# Editing a minibinder against pyridoxamine 5'-phosphate oxidase

The target is pyridoxamine 5'-phosphate oxidase from Clostridiaceae.

Target sequence: MDEIIKLFKENGFGFLATVDNGRPRVRPFGFMTWDKGKLYFCTNSTKKVYKQLLESPYIEYSTTSKDMITGRISGKVVFSDDKDKKELVLNSSELVKKLYKSSDNPIFKIFYIEHGTATISDLTGENSKEIEF

Starting minibinder: MKEEFWEILPEIRKSIDEGEVSDEIYSRLVELIKRLEDEELREIHLDYLKDTKNARKAFKAAFFIMSYLD

Computed backbone of the complex, before any changes:
């Protein structure tokens, strides 16, 4: 997990796959932070991705570094109303903080994955590593 | 506008190892931001990039805007 979390923090961007009525959807998306075994993300309750996750909470998040190292995580998301965690996520990004201003902002939503599958691989596939967490 | 942010992202990403984007890339990014219709999004990112050509910050700004407009 440490290697994959380092990759996610260093890239800070990726793509999030969701399910919409049994069909895949994907969009550019940012990883926020790792805390106490949970991978945190945020979204805006006015976005289609929020509705998709409420209806089908399964994701895969993928990022590929400039060195062509690819990390993926998949799992079930859980939305959290925990004020301390909303504050943690808000403060993990200057731009997110500037946009939403306060963890009390009603459209600011956070979600996490606690359990799932994580992979890290290079272009050869020979150095692939898969972890259940 | 999303397509234009998508087009500049690879050039900014190449600059990360160098630490800063070129004056040309910086000017292109700022002009794209200035054309955003959303006033708050525009003001936030102009302030974020004020007085800096840091390539990681430039990349974060471009990616955030592209992701938000999606």

Nothing here is measured in a lab: the structures and outcomes are all computed predictions.

## Trial 1: S67A

S67A, compared with the starting design, is predicted to preserve affinity for the target. On the binder's helix 4, S67 rests against target P28 and hydrogen bonds to its backbone. Alanine keeps the packing but has no hydroxyl for the bond, which suggests that the bond adds little net benefit. The starting design remains the parent sequence, meaning the best design so far, on which the next edit is made.

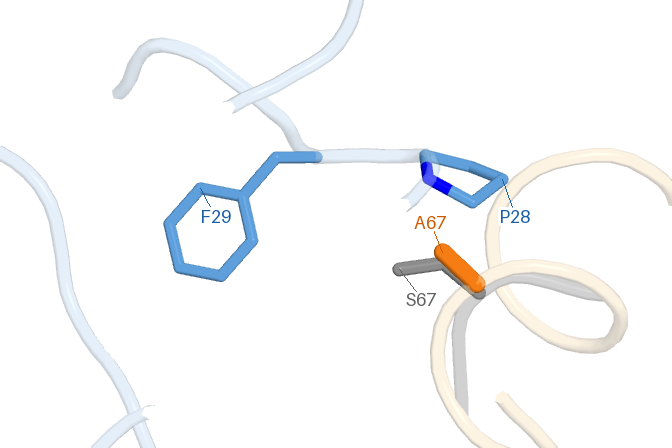
S67A beside target P28 and F29, with the old side chain in gray, the new one in orange and target residues in blue. Each close-up shows one of several predicted models, with close polar atoms joined by dashes; some don't hold up in repeat predictions, and the text doesn't count them.

## Trial 2: R56T

The R56T variant's predicted grip on the target is no tighter or looser than before. R56, on helix 4, only grazes target E10, and the shorter threonine makes no consistent contact. Despite their opposite charges, the arginine and glutamate seem to gain little from each other. The edit is not kept.

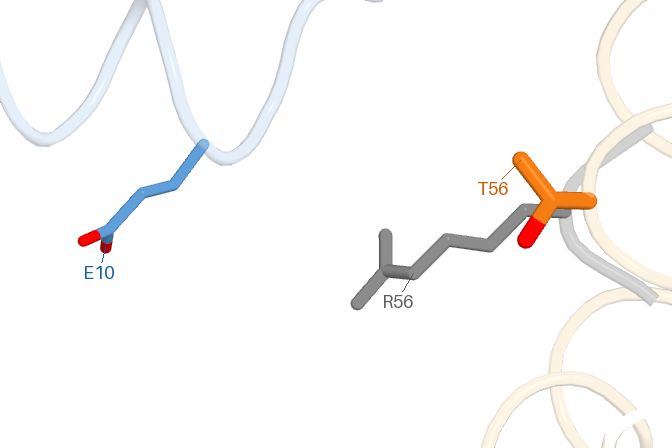
R56T with target E10.

## Trial 3: F63H

Think of F63H as a neutral edit for predicted binding. F63, on helix 4, sits against target F13, P28 and F29. Histidine keeps those contacts and adds a hydrogen bond to the backbone of target G14, while binder D70 gains packing and a salt bridge with target R27. The cost of burying a more polar ring may offset these gains. F63 stays.

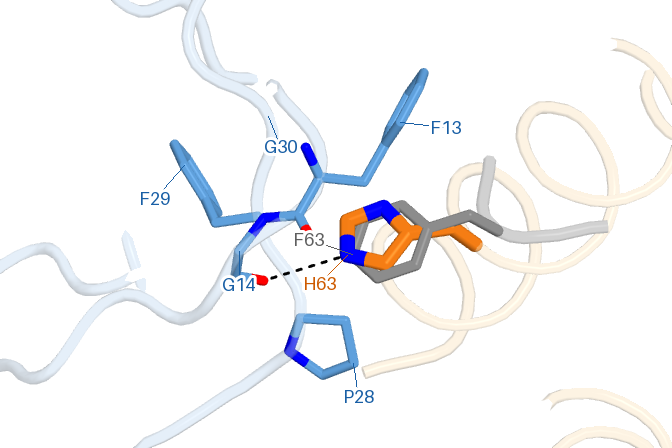
F63H among target F13, G14, P28, F29 and G30.

## Trial 4: F64L

F64L, compared with the parent sequence, is predicted to reduce affinity. From helix 4, F64 spans a hydrophobic patch formed by L95, V96 and L99 on a target helix. Leucine is also nonpolar but reaches only L95, so poorer coverage is a plausible cause in this version of the binder. The edit is dropped.

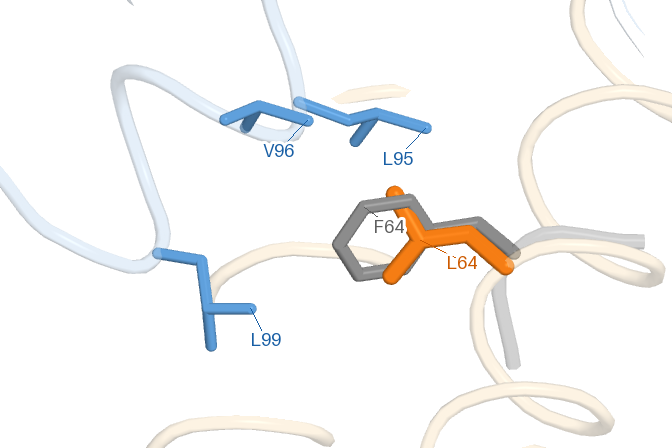
F64L with target L95, V96 and L99.

## Trial 5: F64I

The F64I variant's modelled grip is looser than before. Where phenylalanine covers target L95, V96 and L99, the isoleucine variant yields no reliable bound arrangement, so there are no new contacts to compare. A smaller side chain that branches near the backbone may be a poor substitute for the flat ring. The parent sequence keeps F64.

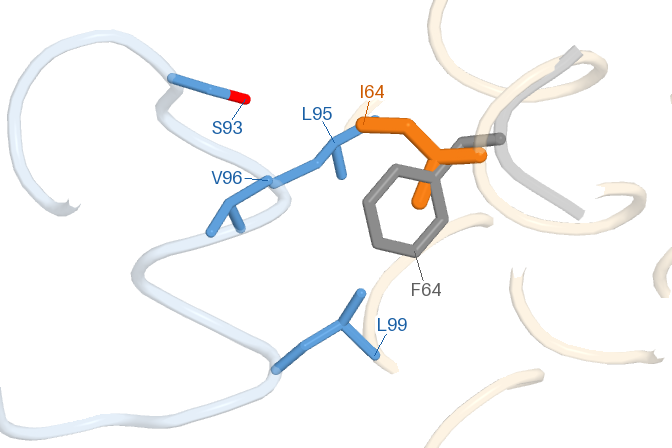
F64I with target S93, L95, V96 and L99.

## Trial 6: D70S

D70S comes out as an upgrade to predicted binding. D70, the binder's last residue, lies in a loop against target P28, whereas serine only brushes target R27 and P28. The contacts don't explain the gain, though a small neutral side chain may be easier to accommodate here than a carboxylate. D70S is carried into the parent sequence.

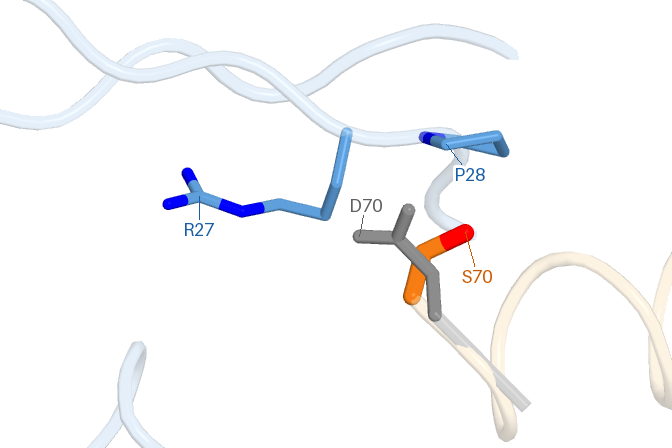
D70S beside target R27 and P28.

## Trial 7: M66F

Relative to the new parent sequence, M66F is predicted to lower affinity. Both side chains at this helix 4 position lean on target P28, and binder S70 also settles against P28 in the variant, so no lost contact accounts for the result. Flexible methionine may simply fit better than a rigid ring. M66 stays.

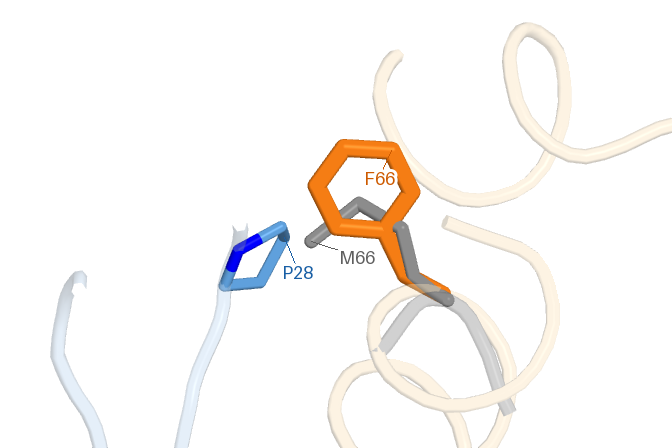
M66F beside target P28.

## Trial 8: Y48R

The Y48R variant's predicted hold on the target is far looser than before. Y48, on the binder's helix 3, lies against target E94 and L95. Arginine could in principle pair with E94, but the variant cannot be placed on the target with confidence. Losing the broad aromatic surface is a possible cause, and the edit is discarded.

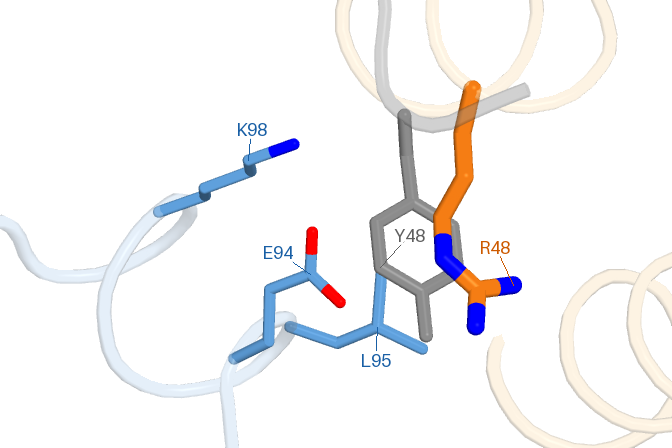
Y48R with target E94, L95 and K98.

## Trial 9: H45N

Think of H45N as an upgrade to computed binding. H45, on helix 3, presses against target L95, which the smaller asparagine hardly reaches. Meanwhile binder E40 gains packing against target L99. One reading is that less bulk here lets helix 3 seat better. H45N joins D70S in the parent sequence.

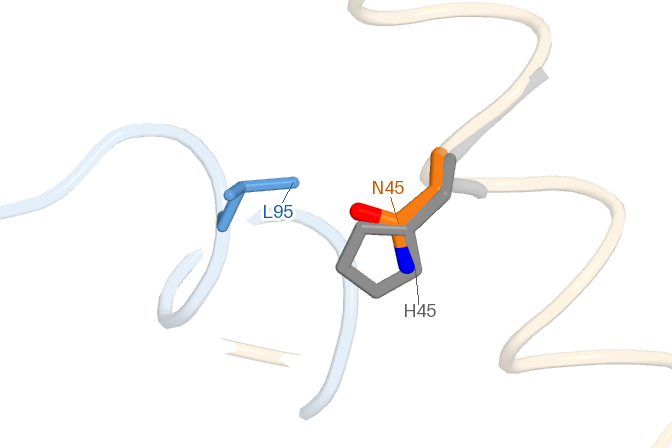
H45N beside target L95.

## Trial 10: I44A

I44A, compared with the parent sequence, is predicted to enhance affinity. Alanine at this helix 3 position still meets target K98 and L99, as isoleucine does. Elsewhere, binder D47 gains packing against target K98, and binder Y68 gains a hydrogen bond to target N44. On helix 1, binder R13 loses its packing with target F13 and K66 and its hydrogen bond to the backbone of target T64.

This suggests that the small, helix-friendly alanine lets the binder shift in favor of helices 3 and 4. I44A is carried forward with H45N and D70S.

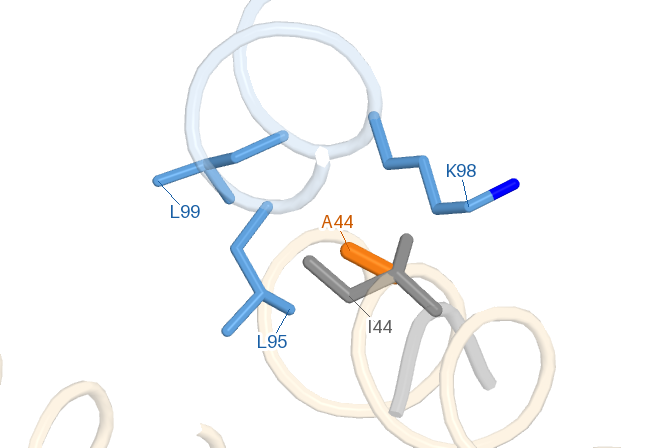
I44A with target L95, K98 and L99.

## Trial 11: F64L

On the I44A/H45N/D70S parent sequence, the F64L variant's predicted grip is about the same as before. Leucine again keeps target L95 and gives up V96 and L99. This time, though, binder R13 regains contact with target F13, and binder K57 forms a salt bridge with target E94. These may compensate, which would explain why the same edit fares differently in trial 4. It is not kept.

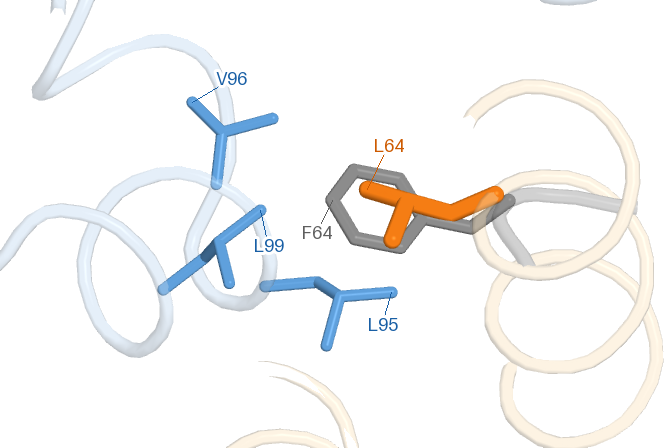
F64L shown against target L95, V96 and L99.

## Trial 12: E18K

E18K amounts to a neutral edit for predicted binding. Neither glutamate nor lysine at this helix 1 position makes lasting contact with the target, so the charge reversal is probably too far away to matter. The parent sequence is unchanged.

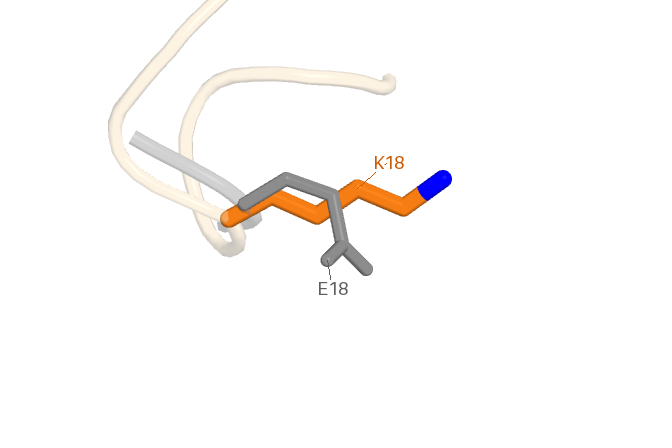
E18K, with no target residue near enough to be drawn.

## Trial 13: L41F

L41F is predicted to reduce affinity sharply relative to the parent sequence. L41, on helix 3, just skims target L99. Phenylalanine makes fuller contact with it, but the hydrogen bond between binder Y68 and target N44 disappears. The larger ring may wedge the binder out of position, gaining a local contact at the expense of overall fit. L41 stays.

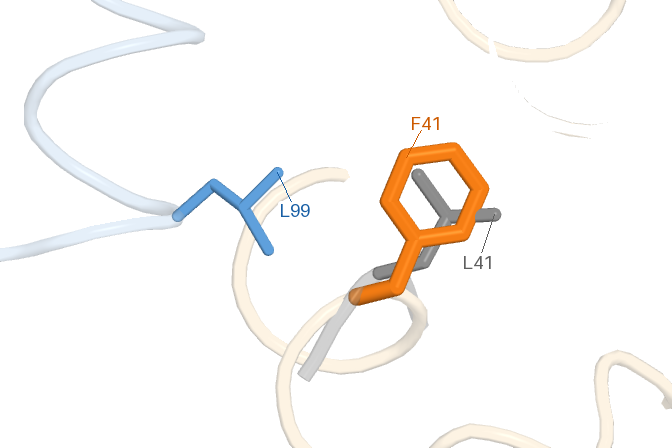
L41F beside target L99.

## Trial 14: E40D

The E40D variant's computed grip is neither tighter nor looser. In the starting design, E40 on helix 3 forms a salt bridge with target K101, but in the current parent sequence it only grazes target L99 and K101. The shorter aspartate does likewise, so there appears to be little to lose. The edit is not adopted.

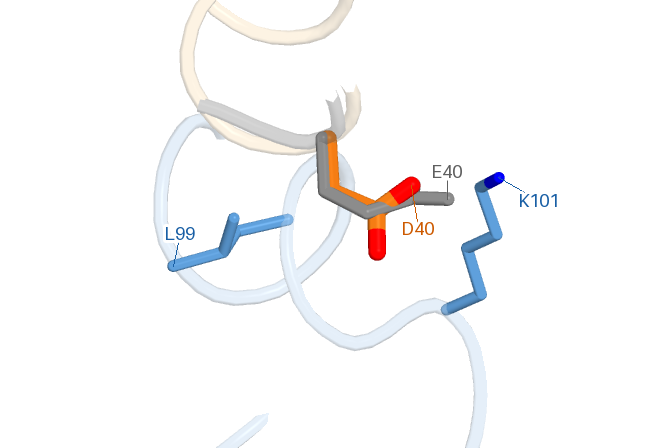
E40D with target L99 and K101.

## Trial 15: Y48V

Think of Y48V as a downgrade to predicted binding. Binder Y48 now lies against target E94, L95 and K98, and valine touches the same residues, so the contacts alone don't explain the loss. Valine probably covers less of their surface, and it is also less comfortable in a helix. Y48 stays.

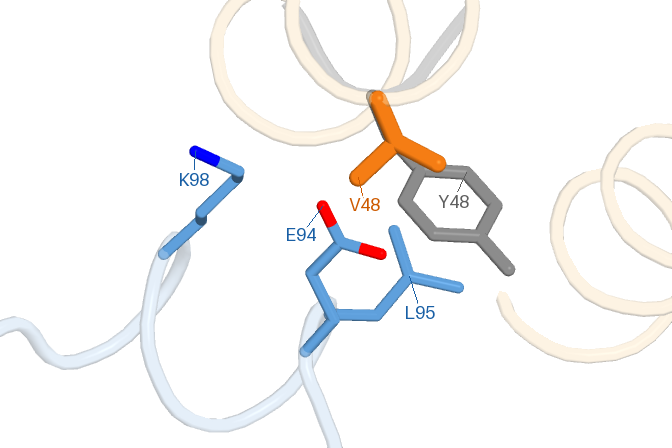
Y48V with target E94, L95 and K98.

## Trial 16: Y68K

Y68K, compared with the parent sequence, is expected to weaken affinity. Y68, on helix 4, packs against target K47 and L99, hydrogen bonds to target N44 and makes a backbone hydrogen bond with K47. Lysine keeps the backbone bond and the L99 contact but loses the rest, and binder S67 loses its bond to the backbone of target P28. Tyrosine's combination of ring and hydroxyl seems to suit this partly polar spot, and it is retained.

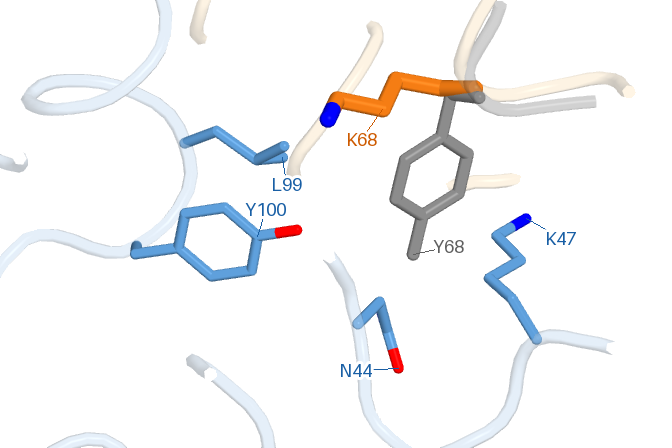
Y68K among target N44, K47, L99 and Y100.

## Trial 17: A44K

The A44K variant's modelled grip is much looser than before. Binder A44 nestles against target K98 and L99, whereas lysine keeps only K98 and brings its positive charge close to target K101. Binder D47 also loses its packing with K98, although binder R13 regains contact with target K66. Charge repulsion and renewed bulk probably both contribute. A44 stays.

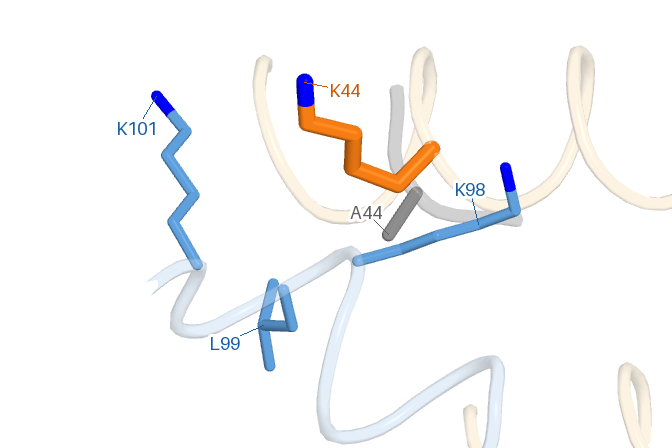
A44K with target K98, L99 and K101.

## Trial 18: N45K

N45K is a large downgrade to predicted binding. Binder N45 scarcely reaches target L95, while lysine packs against it and hydrogen bonds to its backbone. Those added contacts don't explain the drop. Since asparagine also outperforms histidine, this spot may have little room, and partly burying a charge could add to the cost. The edit is dropped.

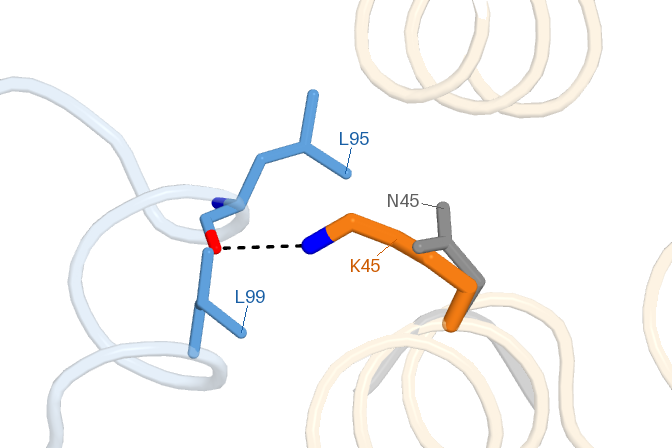
N45K with target L95 and L99.

## Trial 19: E40Q

E40Q is predicted to leave affinity about where the parent sequence has it. Binder E40 lightly touches target L99 and K101, and neutral glutamine keeps only the slight contact with L99. Together with E40D, this suggests that neither the exact length nor the negative charge matters much here. E40 stays.

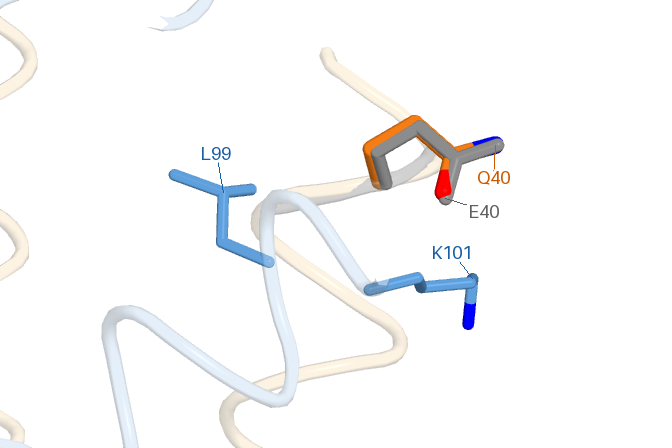
E40Q with target L99 and K101.

## The final design: I44A/H45N/D70S

The best design overall carries I44A/H45N/D70S. It is predicted to bind far better than the starting design, and its interface is modelled with confidence.

Final sequence: MKEEFWEILPEIRKSIDEGEVSDEIYSRLVELIKRLEDEELREANLDYLKDTKNARKAFKAAFFIMSYLS

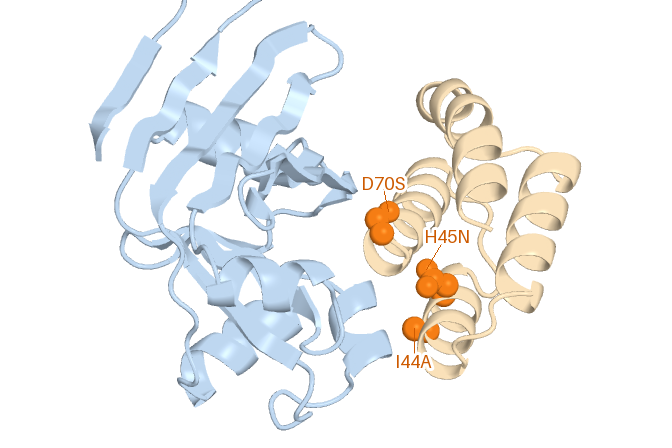
The whole final complex, with the target in pale blue, the binder in pale orange and the side chains that differ from the start as orange spheres.

## What this target wants from a binder

The predictions favor an interface carried by the binder's helices 3 and 4, with aromatic side chains covering the target's E94 to L99 stretch. Binder Y48 lies on target E94, L95 and K98, binder F64 spans L95, V96 and L99, and binder Y68 connects L99 with target K47 and N44. Every replacement tried at these positions lowers predicted binding, except F64L in the later parent sequence. Binder D47 adds a salt bridge to target K98, though no edit tests it.

Around target F13, G14, P28 and F29, the contacts come from binder F59, F63, M66 and S67. F59 is untested. The predictions accept phenylalanine or histidine at 63 and serine or alanine at 67, and they prefer methionine to phenylalanine at 66. At binder position 70, which ends up against target R27, they favor serine over aspartate.

Where helix 3 faces target L95, K98 and L99, the predictions favor modest side chains: alanine at binder position 44, asparagine at 45 and leucine rather than phenylalanine at 41. They strongly disfavor long, positively charged residues at 44, 45 and 48, which face a stretch of the target bearing K98 and K101. Binder positions 18, 40 and 56 tolerate the edits tried. Overall, the predictions favor keeping the aromatic anchors and trimming the bulk beside them on helix 3, even where a larger side chain would make more contact.